A patch of protein surface that mixes oily side chains with charged and polar ones sets a binder two tasks: cover the hydrocarbon, and leave the polar groups with partners or with water. The site considered here is such a patch, formed by helices and neighbouring strands of a dinitrogenase iron-molybdenum cofactor biosynthesis protein from the Terrabacteria group. The binder is a nanobody. All structures and binding effects described here are computed predictions, and none has been measured.

Target sequence: MRIAIPVQNNTKDTKVSTSFGRSPYFLIFDIKENVTQYIVNTAKDAQGGAGIKASQIIIDNKADVVITPQCGNNAYEVLKEAGIEVLESKGDIVEKNIIYYQNQKLNSLTDVHAGFHGAK

Starting nanobody: QVQLVESGGGSVQAGGSLRLSCAASGTTVSKVYMGWFRQAPGKEREGVAALSNDGRTTYYADSVKGRFTVSLDNAKNTVYLQMNSLKPEDTALYYCAAVYTFFDIGLDAEDYAYWGQGTQVTVSA

Predicted structure:
């Protein structure tokens, strides 16, 4: 089980990024191995399609779950088609969101995002 | 799936000692952050002791410092709570808890995800 989170920087005290497609980094946490990686998000500087390109980076890093405050409709559809669960973050503390996931306290983005991209 | 089973609870007179065990399965104790919690009737669950996944960092509630020691045994996949100089106020249901994290966490029960069923400790005056 690999969790991907858009994050502001590549340090242990980093915060959840408010942008998915243009976040500076993605944190990848392998839950069972307790291994953390920080991936530079090369999509952040794309002139267009940053969300789709970022979604491909997530897929290439074999994430099973994305925890994010928001996600554009096109990015969401790419992730969903790849079988990746997309959950809405609660606050900007990375550690808390990883704990919320393990406690089943996070809602699917489709369950709460009236007025957000990615509604189905 | 992570499973935790506590044992070693019982009744003891004040001043006595008990050792609690928490056997883990579905993970190894080196991959989770582990904690001991307790709940007396009518009270909130409180943190007692915690151990980092590498066994090098420990946290203790002020009420138990110097009396309780947390440790782990990787070979038995088990975490222990040695409780010395027990007092009637230590009477509670004791729980082992675990979570996957790469951060140091303390004694806040909300930061733990997997819980055992508990083992009763009763300390008579």
């Amino acid at each position: 089980m690999r969790i991907a989170i858009p994050v502001q920087n590549n340090t242990k005290d980093t915060k959840v990024s408010t942008s998915f497609g243009r976040s500076p980094y993605f944190l990848i946490f392998d839950i069972k191995e307790n291994v953390t990686q920080y991936i530079v998000n090369t999509a952040k500087d794309a002139q267009g399609g940053a969300g789709i390109k970022a979604s491909q980076i997530i897929i290439d890093n074999k994430a099973d779950v994305v925890i994010t405050p928001q996600c554009g409709n096109n990015a969401y559809e790419v992730l969903k088609e790849a079988g990746i669960e997309v959950l809405e973050s609660k606050g900007d503390i990375v550690e808390k969101n990883i704990i919320y996931y393990q406690n089943q306290k996070l809602n699917s983005l489709t369950d709460v995002h009236a007025g957000f991209h990615g509604a189905k | 799936q992570v499973q935790l089973v506590e044992s070693g609870g019982g009744s003891v007179q004040a001043g006595g000692s008990l050792r609690l065990s928490c056997a883990a399965s579905g993970t190894t104790v080196s991959k989770v952050y582990m904690g001991w919690f307790r709940q007396a009737p009518g009270k909130e669950r409180e943190g007692v002791a915690a151990l980092s996944n590498d066994g090098r960092t420990t946290y203790y509630a002020d009420s138990v410092k110097g009396r309780f020691t947390v440790s782990l045994d990787n070979a038995k996949n088990t975490v222990y709570l040695q409780m010395n100089s027990l007092k009637p106020e230590d009477t509670a249901l004791y729980y082992c808890a675990a979570v996957y994290t790469f951060f140091d966490i303390g004694l806040d029960a909300e930061d733990y995800a997997y819980w055992g069923q508990g083992t009763q400790v009763t300390v008579s005056a």

Residues are numbered sequentially along each chain, without an antibody numbering scheme. The nanobody meets the target mainly through its CDR3 loop, with help from CDR1. Every change is made in the nanobody, and each mutant is built from and compared with the reference, the best design so far.

## Mutant 1: F102L

Problem: What happens when F102L replaces an aromatic ring in CDR3 with a branched aliphatic side chain?

Solution: The modelled interaction gets weaker. Binder F102 lies against target strand residues F29 and T36 and helix residue I98, and leucine reaches the same partners. The contacts alone do not explain the loss, though a flat ring may cover this surface more fully.

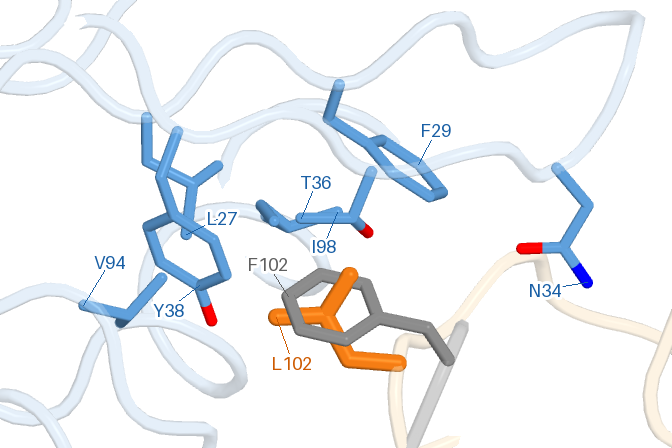
F102L near target F29, T36 and I98, with the old side chain gray, the new one orange and target residues blue. The close-ups each come from a single predicted structure, whose polar contacts are dashed; only those that persist from model to model count as bonds in the text.

## Mutant 2: F102I

Problem: Isoleucine branches closer to the backbone than leucine does. How does F102I fare?

Solution: It is a poorer predicted binder than the reference. Isoleucine still touches target F29 and T36 but loses I98, which suggests that it cannot bridge strand and helix as phenylalanine does.

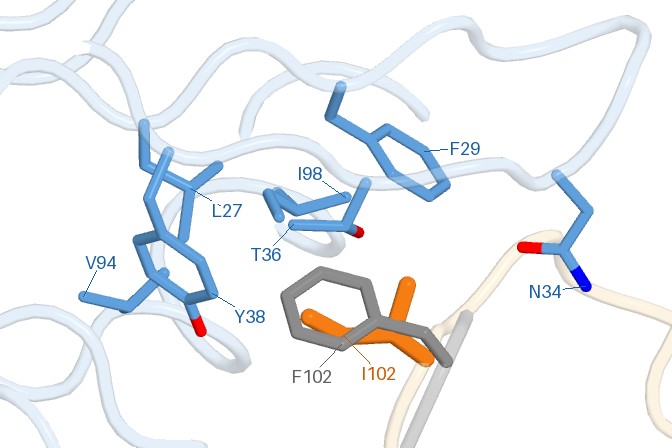
F102I with target F29, T36 and I98.

## Mutant 3: Y100T

Problem: Y100T puts a much shorter hydroxyl-bearing residue into CDR3. What follows?

Solution: The modelled interaction gets far weaker, and no reliable complex emerges. In the reference, binder Y100 packs against target F29, I31 and Q102, and makes a backbone hydrogen bond to Q102. Threonine is probably too short to span these residues.

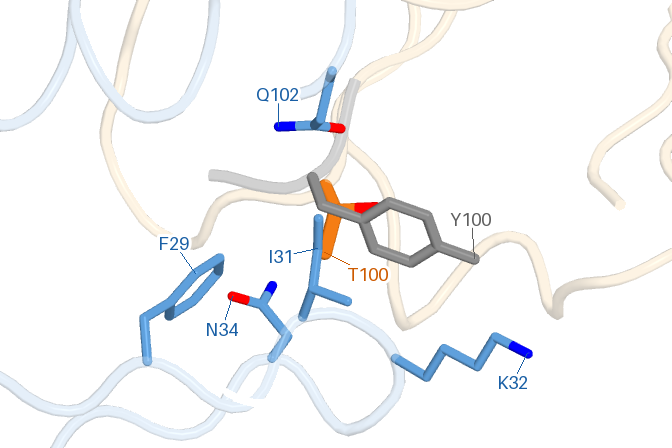
Y100T laid onto the reference pose, near target F29, I31 and Q102.

## Mutant 4: Y114E

Problem: What does Y114E, an acid in place of a ring at the end of CDR3, do?

Solution: This is a much poorer predicted binder, whose position on the target is uncertain. Binder Y114 only grazes target Q102, so direct contact explains little. The ring may support the loop's shape, or the new charge may be unwelcome.

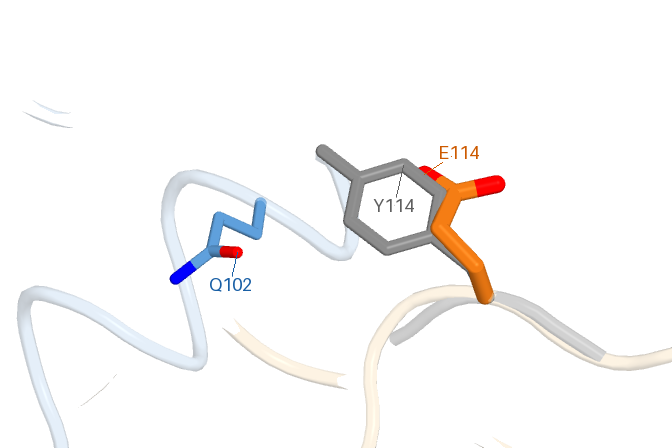
Y114E superimposed on the reference pose, beside target Q102.

## Mutant 5: Y100M

Problem: Methionine is long, flexible and hydrophobic. How does Y100M compare with the reference?

Solution: The modelled interaction becomes far weaker, with no dependable binding arrangement. Greater length than threonine is evidently not enough. Packing against target F29, I31 and Q102 may need the broad, rigid face of tyrosine.

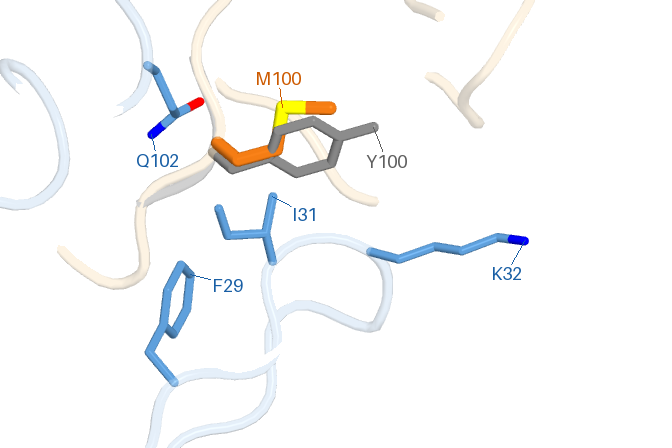
Y100M with target F29, I31, K32 and Q102.

## Mutant 6: V99F

Problem: V99F enlarges a hydrophobic residue near the start of CDR3. What is the effect?

Solution: The mutant is a far poorer predicted binder and cannot be placed with confidence. Binder V99 makes only glancing contact with I99 and Q102 on the target helix. A phenyl ring may be too bulky for that gap, or may distort the loop.

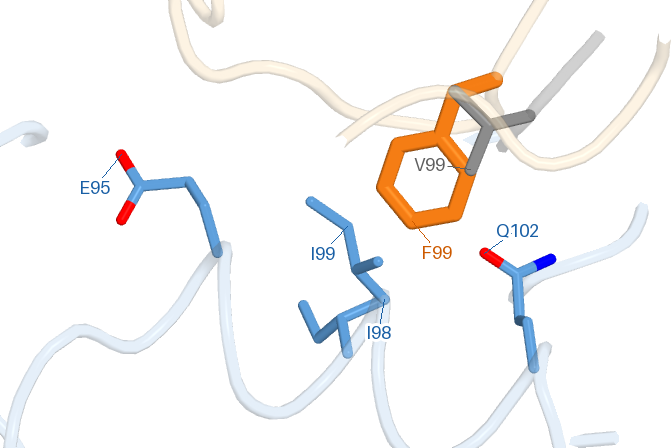
V99F beside target I98, I99 and Q102.

## Mutant 7: V99I

Problem: V99I adds a single carbon at the same position. What does that do?

Solution: The modelled interaction gets stronger, and this mutant becomes the reference. Where valine brushed target I99 and Q102, isoleucine packs against both. It seems to fill a small gap while keeping valine's branched shape.

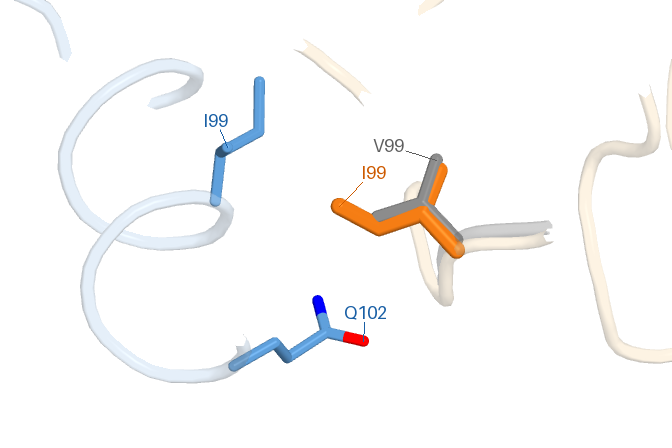
V99I beside target I99 and Q102.

## Mutant 8: F102W

Problem: With V99I in place, what comes of the larger ring system of F102W?

Solution: The modelled interaction stays about the same, so the change is not kept. Phenylalanine in this reference already touches target L27, F29, T36 and I98. Tryptophan adds V94, and binder K31 and T101 gain backbone hydrogen bonds to target N34. These extra contacts bring no clear predicted benefit.

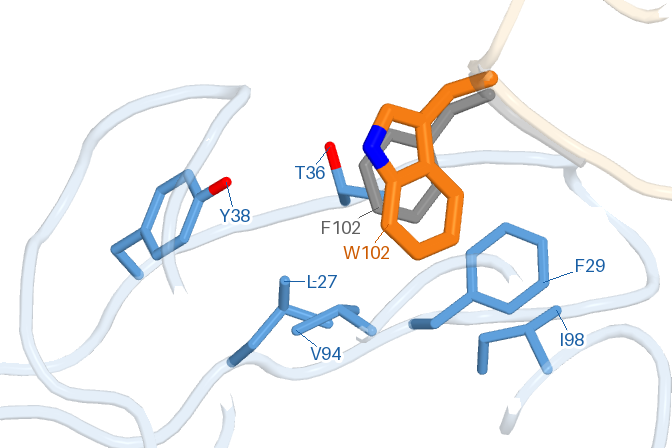
F102W among target L27, F29, T36, V94 and I98.

## Mutant 9: T101A

Problem: T101A strips a hydroxyl and a methyl group from CDR3. How does the design respond?

Solution: It is a better predicted binder and becomes the reference, carrying V99I along. Threonine and alanine both barely reach target F29 and N34, and the differences lie in their neighbours. Binder F103 leaves target K12 and V94 to pack on I98 and I99, while binder F102 loses target L27. The smaller residue may let the loop settle differently against the helix.

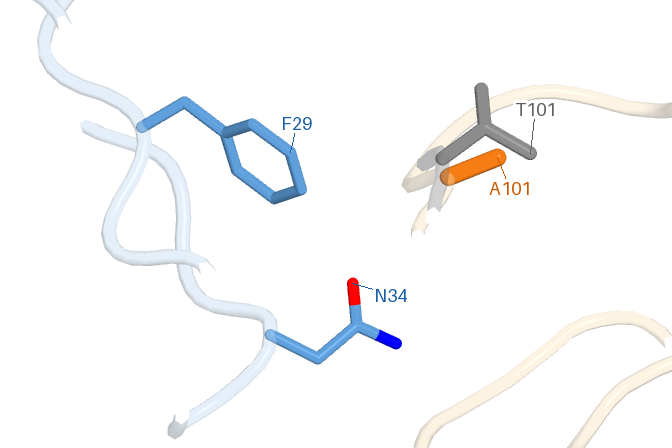
T101A near target F29 and N34.

## Mutant 10: K31R

Problem: K31R exchanges one positive side chain for another in CDR1. Does it matter?

Solution: The modelled interaction is essentially unchanged, and lysine stays. Arginine keeps the hydrogen bond that lysine makes to the backbone of target K32, and adds packing on K32 and a salt bridge with E33. Competition from water may limit what such a charge pair is worth.

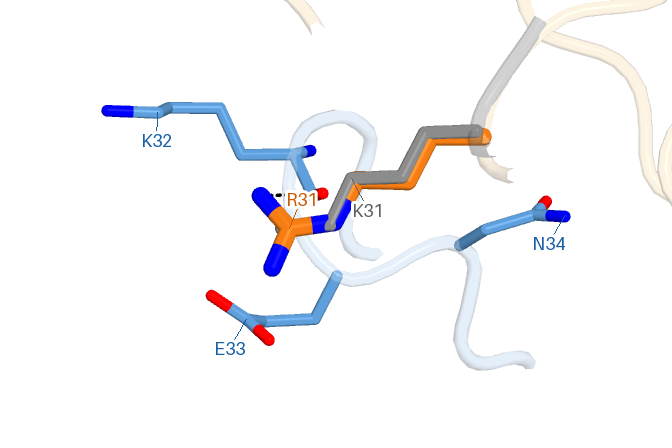
K31R with target K32, E33 and N34.

## Mutant 11: A113D

Problem: What happens when A113D gives a small CDR3 residue a negative charge?

Solution: The modelled interaction gets much weaker, and the pose becomes unreliable. The methyl group of binder A113 rests against target Q102. Aspartate probably crowds that spot and would have to shed water without a positive partner to compensate.

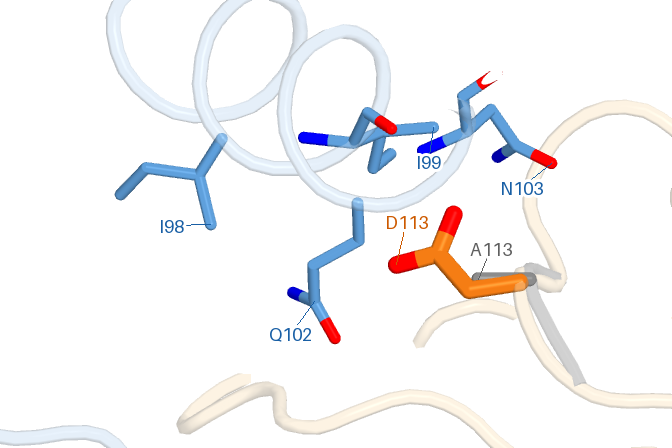
A113D laid onto the reference pose, near target I99, Q102 and N103.

## Mutant 12: F103Y

Problem: F103Y adds just a hydroxyl to a CDR3 ring. What is the result?

Solution: This is a far poorer predicted binder. Phenylalanine packs on target E95, I98 and I99, whereas tyrosine keeps only E95. Binder F102 also trades target T36 for E95, and binder Y112 loses its backbone hydrogen bond to target N103. The hydroxyl seems to fit badly in the ring's hydrophobic seat, unsettling the rest of the loop.

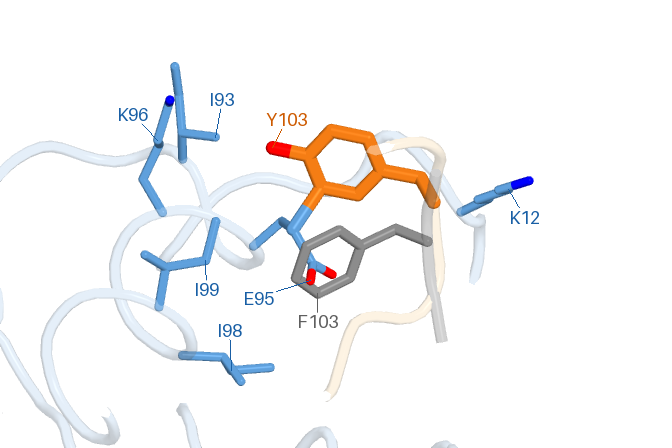
F103Y with target E95, I98 and I99.

## Mutant 13: F102V

Problem: How does the current reference respond to the small branched side chain of F102V?

Solution: The modelled interaction weakens. Valine retains target F29, T36 and I98, and new backbone hydrogen bonds link binder V102 and F103 to target E95, and binder K31 to target N34. However, F103 moves off target I98 and I99 toward K12. The new bonds apparently cannot make up for the smaller side chain and displaced ring.

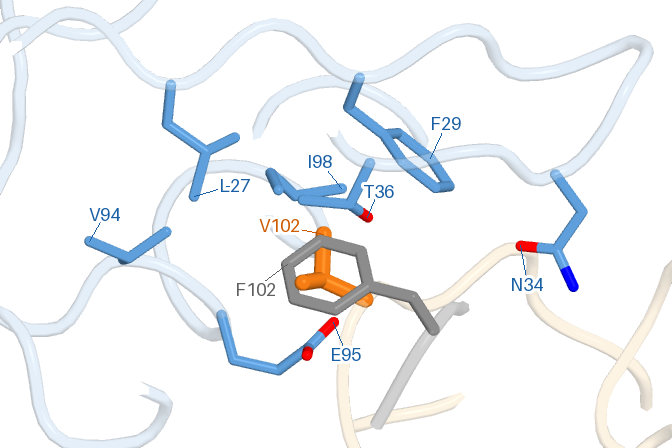
F102V with target F29, T36, E95 and I98.

## Mutant 14: Y100D

Problem: What does the short, charged side chain of Y100D do in place of tyrosine?

Solution: It makes a much poorer predicted binder, with no trustworthy pose. Binder Y100 here packs on target I31 and Q102 and keeps its backbone hydrogen bond to Q102. Like threonine and methionine, aspartate lacks the ring, which is the simplest explanation for all three results.

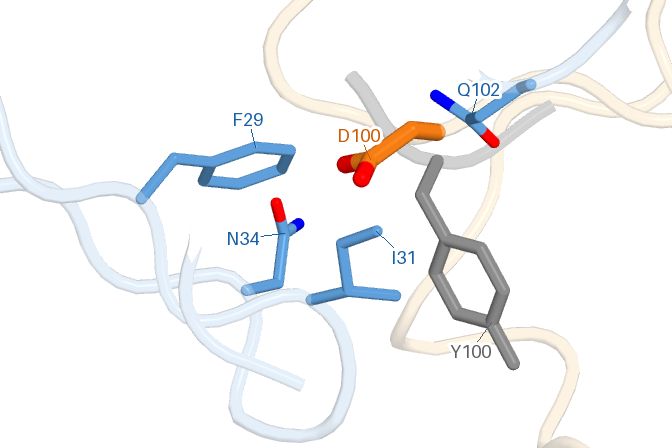
Y100D overlaid on the reference pose, near target F29, I31 and Q102.

## Mutant 15: Y112T

Problem: Y112T shortens a residue late in CDR3. How does it fare?

Solution: The modelled interaction is far weaker, and the nanobody has no well-defined placement. Binder Y112 meets the target through a backbone hydrogen bond to N103, which threonine could in principle also make. That contact does not explain the loss, so the ring may serve to hold the loop in position.

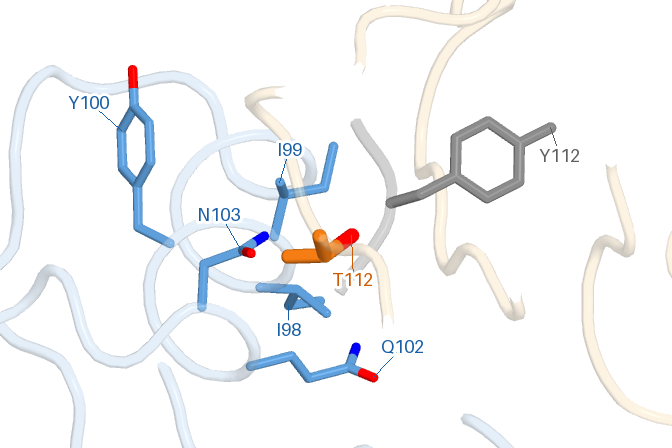
Y112T laid onto the reference pose, near target I99, Q102 and N103.

## Mutant 16: F102W

Problem: What does F102W do when the reference carries both V99I and T101A?

Solution: The modelled interaction gets stronger, and the mutant becomes the reference. Phenylalanine now touches target F29, T36 and I98, and tryptophan extends this to L27 and V94. Binder K31 also gains a backbone hydrogen bond to target N34. The same change was neutral before T101A, so its value depends on context, perhaps because tryptophan now restores the lost L27 contact.

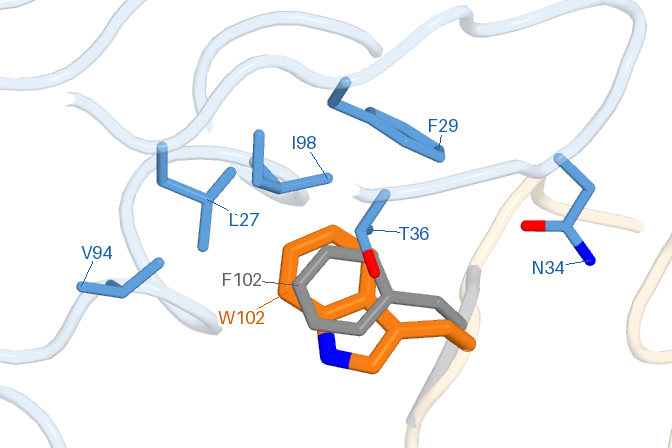
F102W surrounded by target L27, F29, T36, V94 and I98.

## Mutant 17: I99Q

Problem: What follows when I99Q puts an amide at binder position 99?

Solution: The result is a far poorer predicted binder whose pose is in doubt. Binder I99 packs against target I99 and Q102, and glutamine offers a flexible, polar side chain instead. Together with V99F, this suggests that the position needs both hydrophobicity and a compact shape.

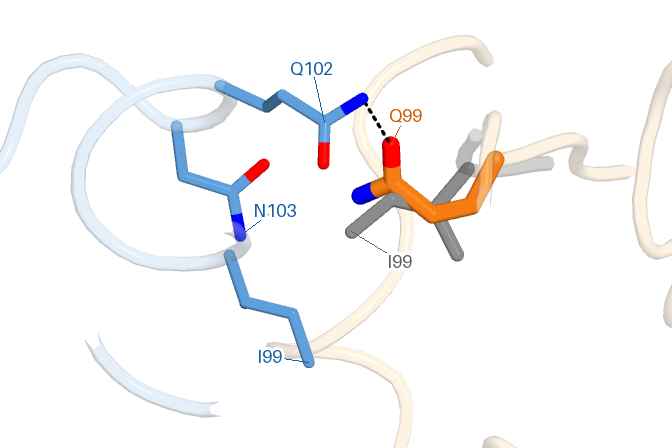
Binder change I99Q beside target I99, Q102 and N103.

## Mutant 18: F103L

Problem: F103L keeps the side chain hydrophobic but removes its ring. What happens?

Solution: The modelled interaction gets much weaker. Leucine packs on target E95 and forms a backbone hydrogen bond to it, but gives up I98 and I99. Binder W102 shifts from target L27 and T36 toward E95, and binder I105 loses target I99. As with F103Y, losing the seat on the helix appears to disturb neighbouring contacts.

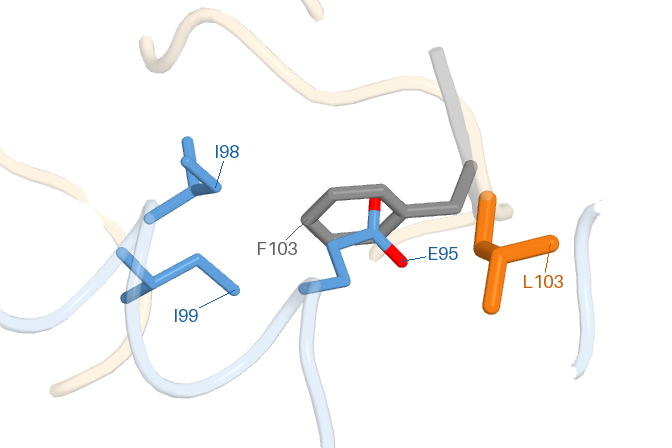
F103L with target E95, I98 and I99.

## What this target wants

The best design is mutant 16, which combines V99I, T101A and F102W. It is a far better predicted binder than the starting nanobody, and its interface is modelled with confidence.

Final nanobody: QVQLVESGGGSVQAGGSLRLSCAASGTTVSKVYMGWFRQAPGKEREGVAALSNDGRTTYYADSVKGRFTVSLDNAKNTVYLQMNSLKPEDTALYYCAAIYAWFDIGLDAEDYAYWGQGTQVTVSA

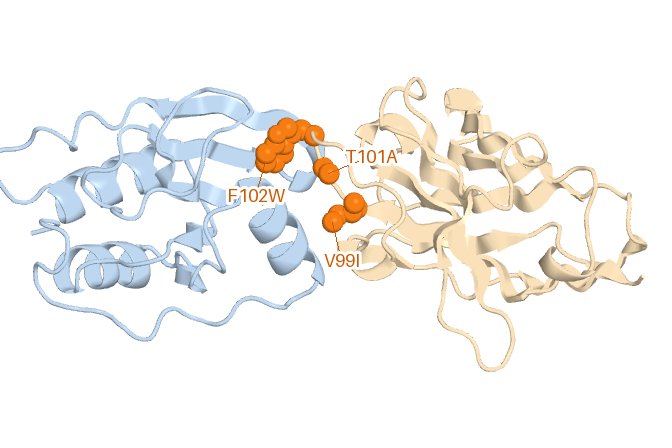
The final complex, with the target pale blue, the binder pale orange and the side chains that differ from the start as orange spheres.

The predictions favor a CDR3 that lays aromatic rings across the target's strands and helix. Binder Y100 covers target F29, I31, K32 and Q102. Binder W102 spans target L27, F29, T36, V94 and I98, and binder F103 sits on target E95, I98 and I99. Around these rings, the predictions favor a compact isoleucine at binder position 99, alanine at 101 and 113, and tyrosine at 112 and 114, where it may support the loop.

Polar contacts complete the modelled interface. Binder K31 pairs with target E33, and arginine does about as well there. Binder D111 pairs with target K96, though no mutant tests it. Backbone hydrogen bonds reach target N34, Q102 and N103.

The predictions disfavor removing the rings at binder positions 100, 102, 103, 112 or 114, adding a hydroxyl at 103, placing a bulky or polar residue at 99, and introducing acids at 100, 113 or 114. They also caution against taking extra contacts as proof of progress, since the worth of a side chain can depend on its neighbours in the loop.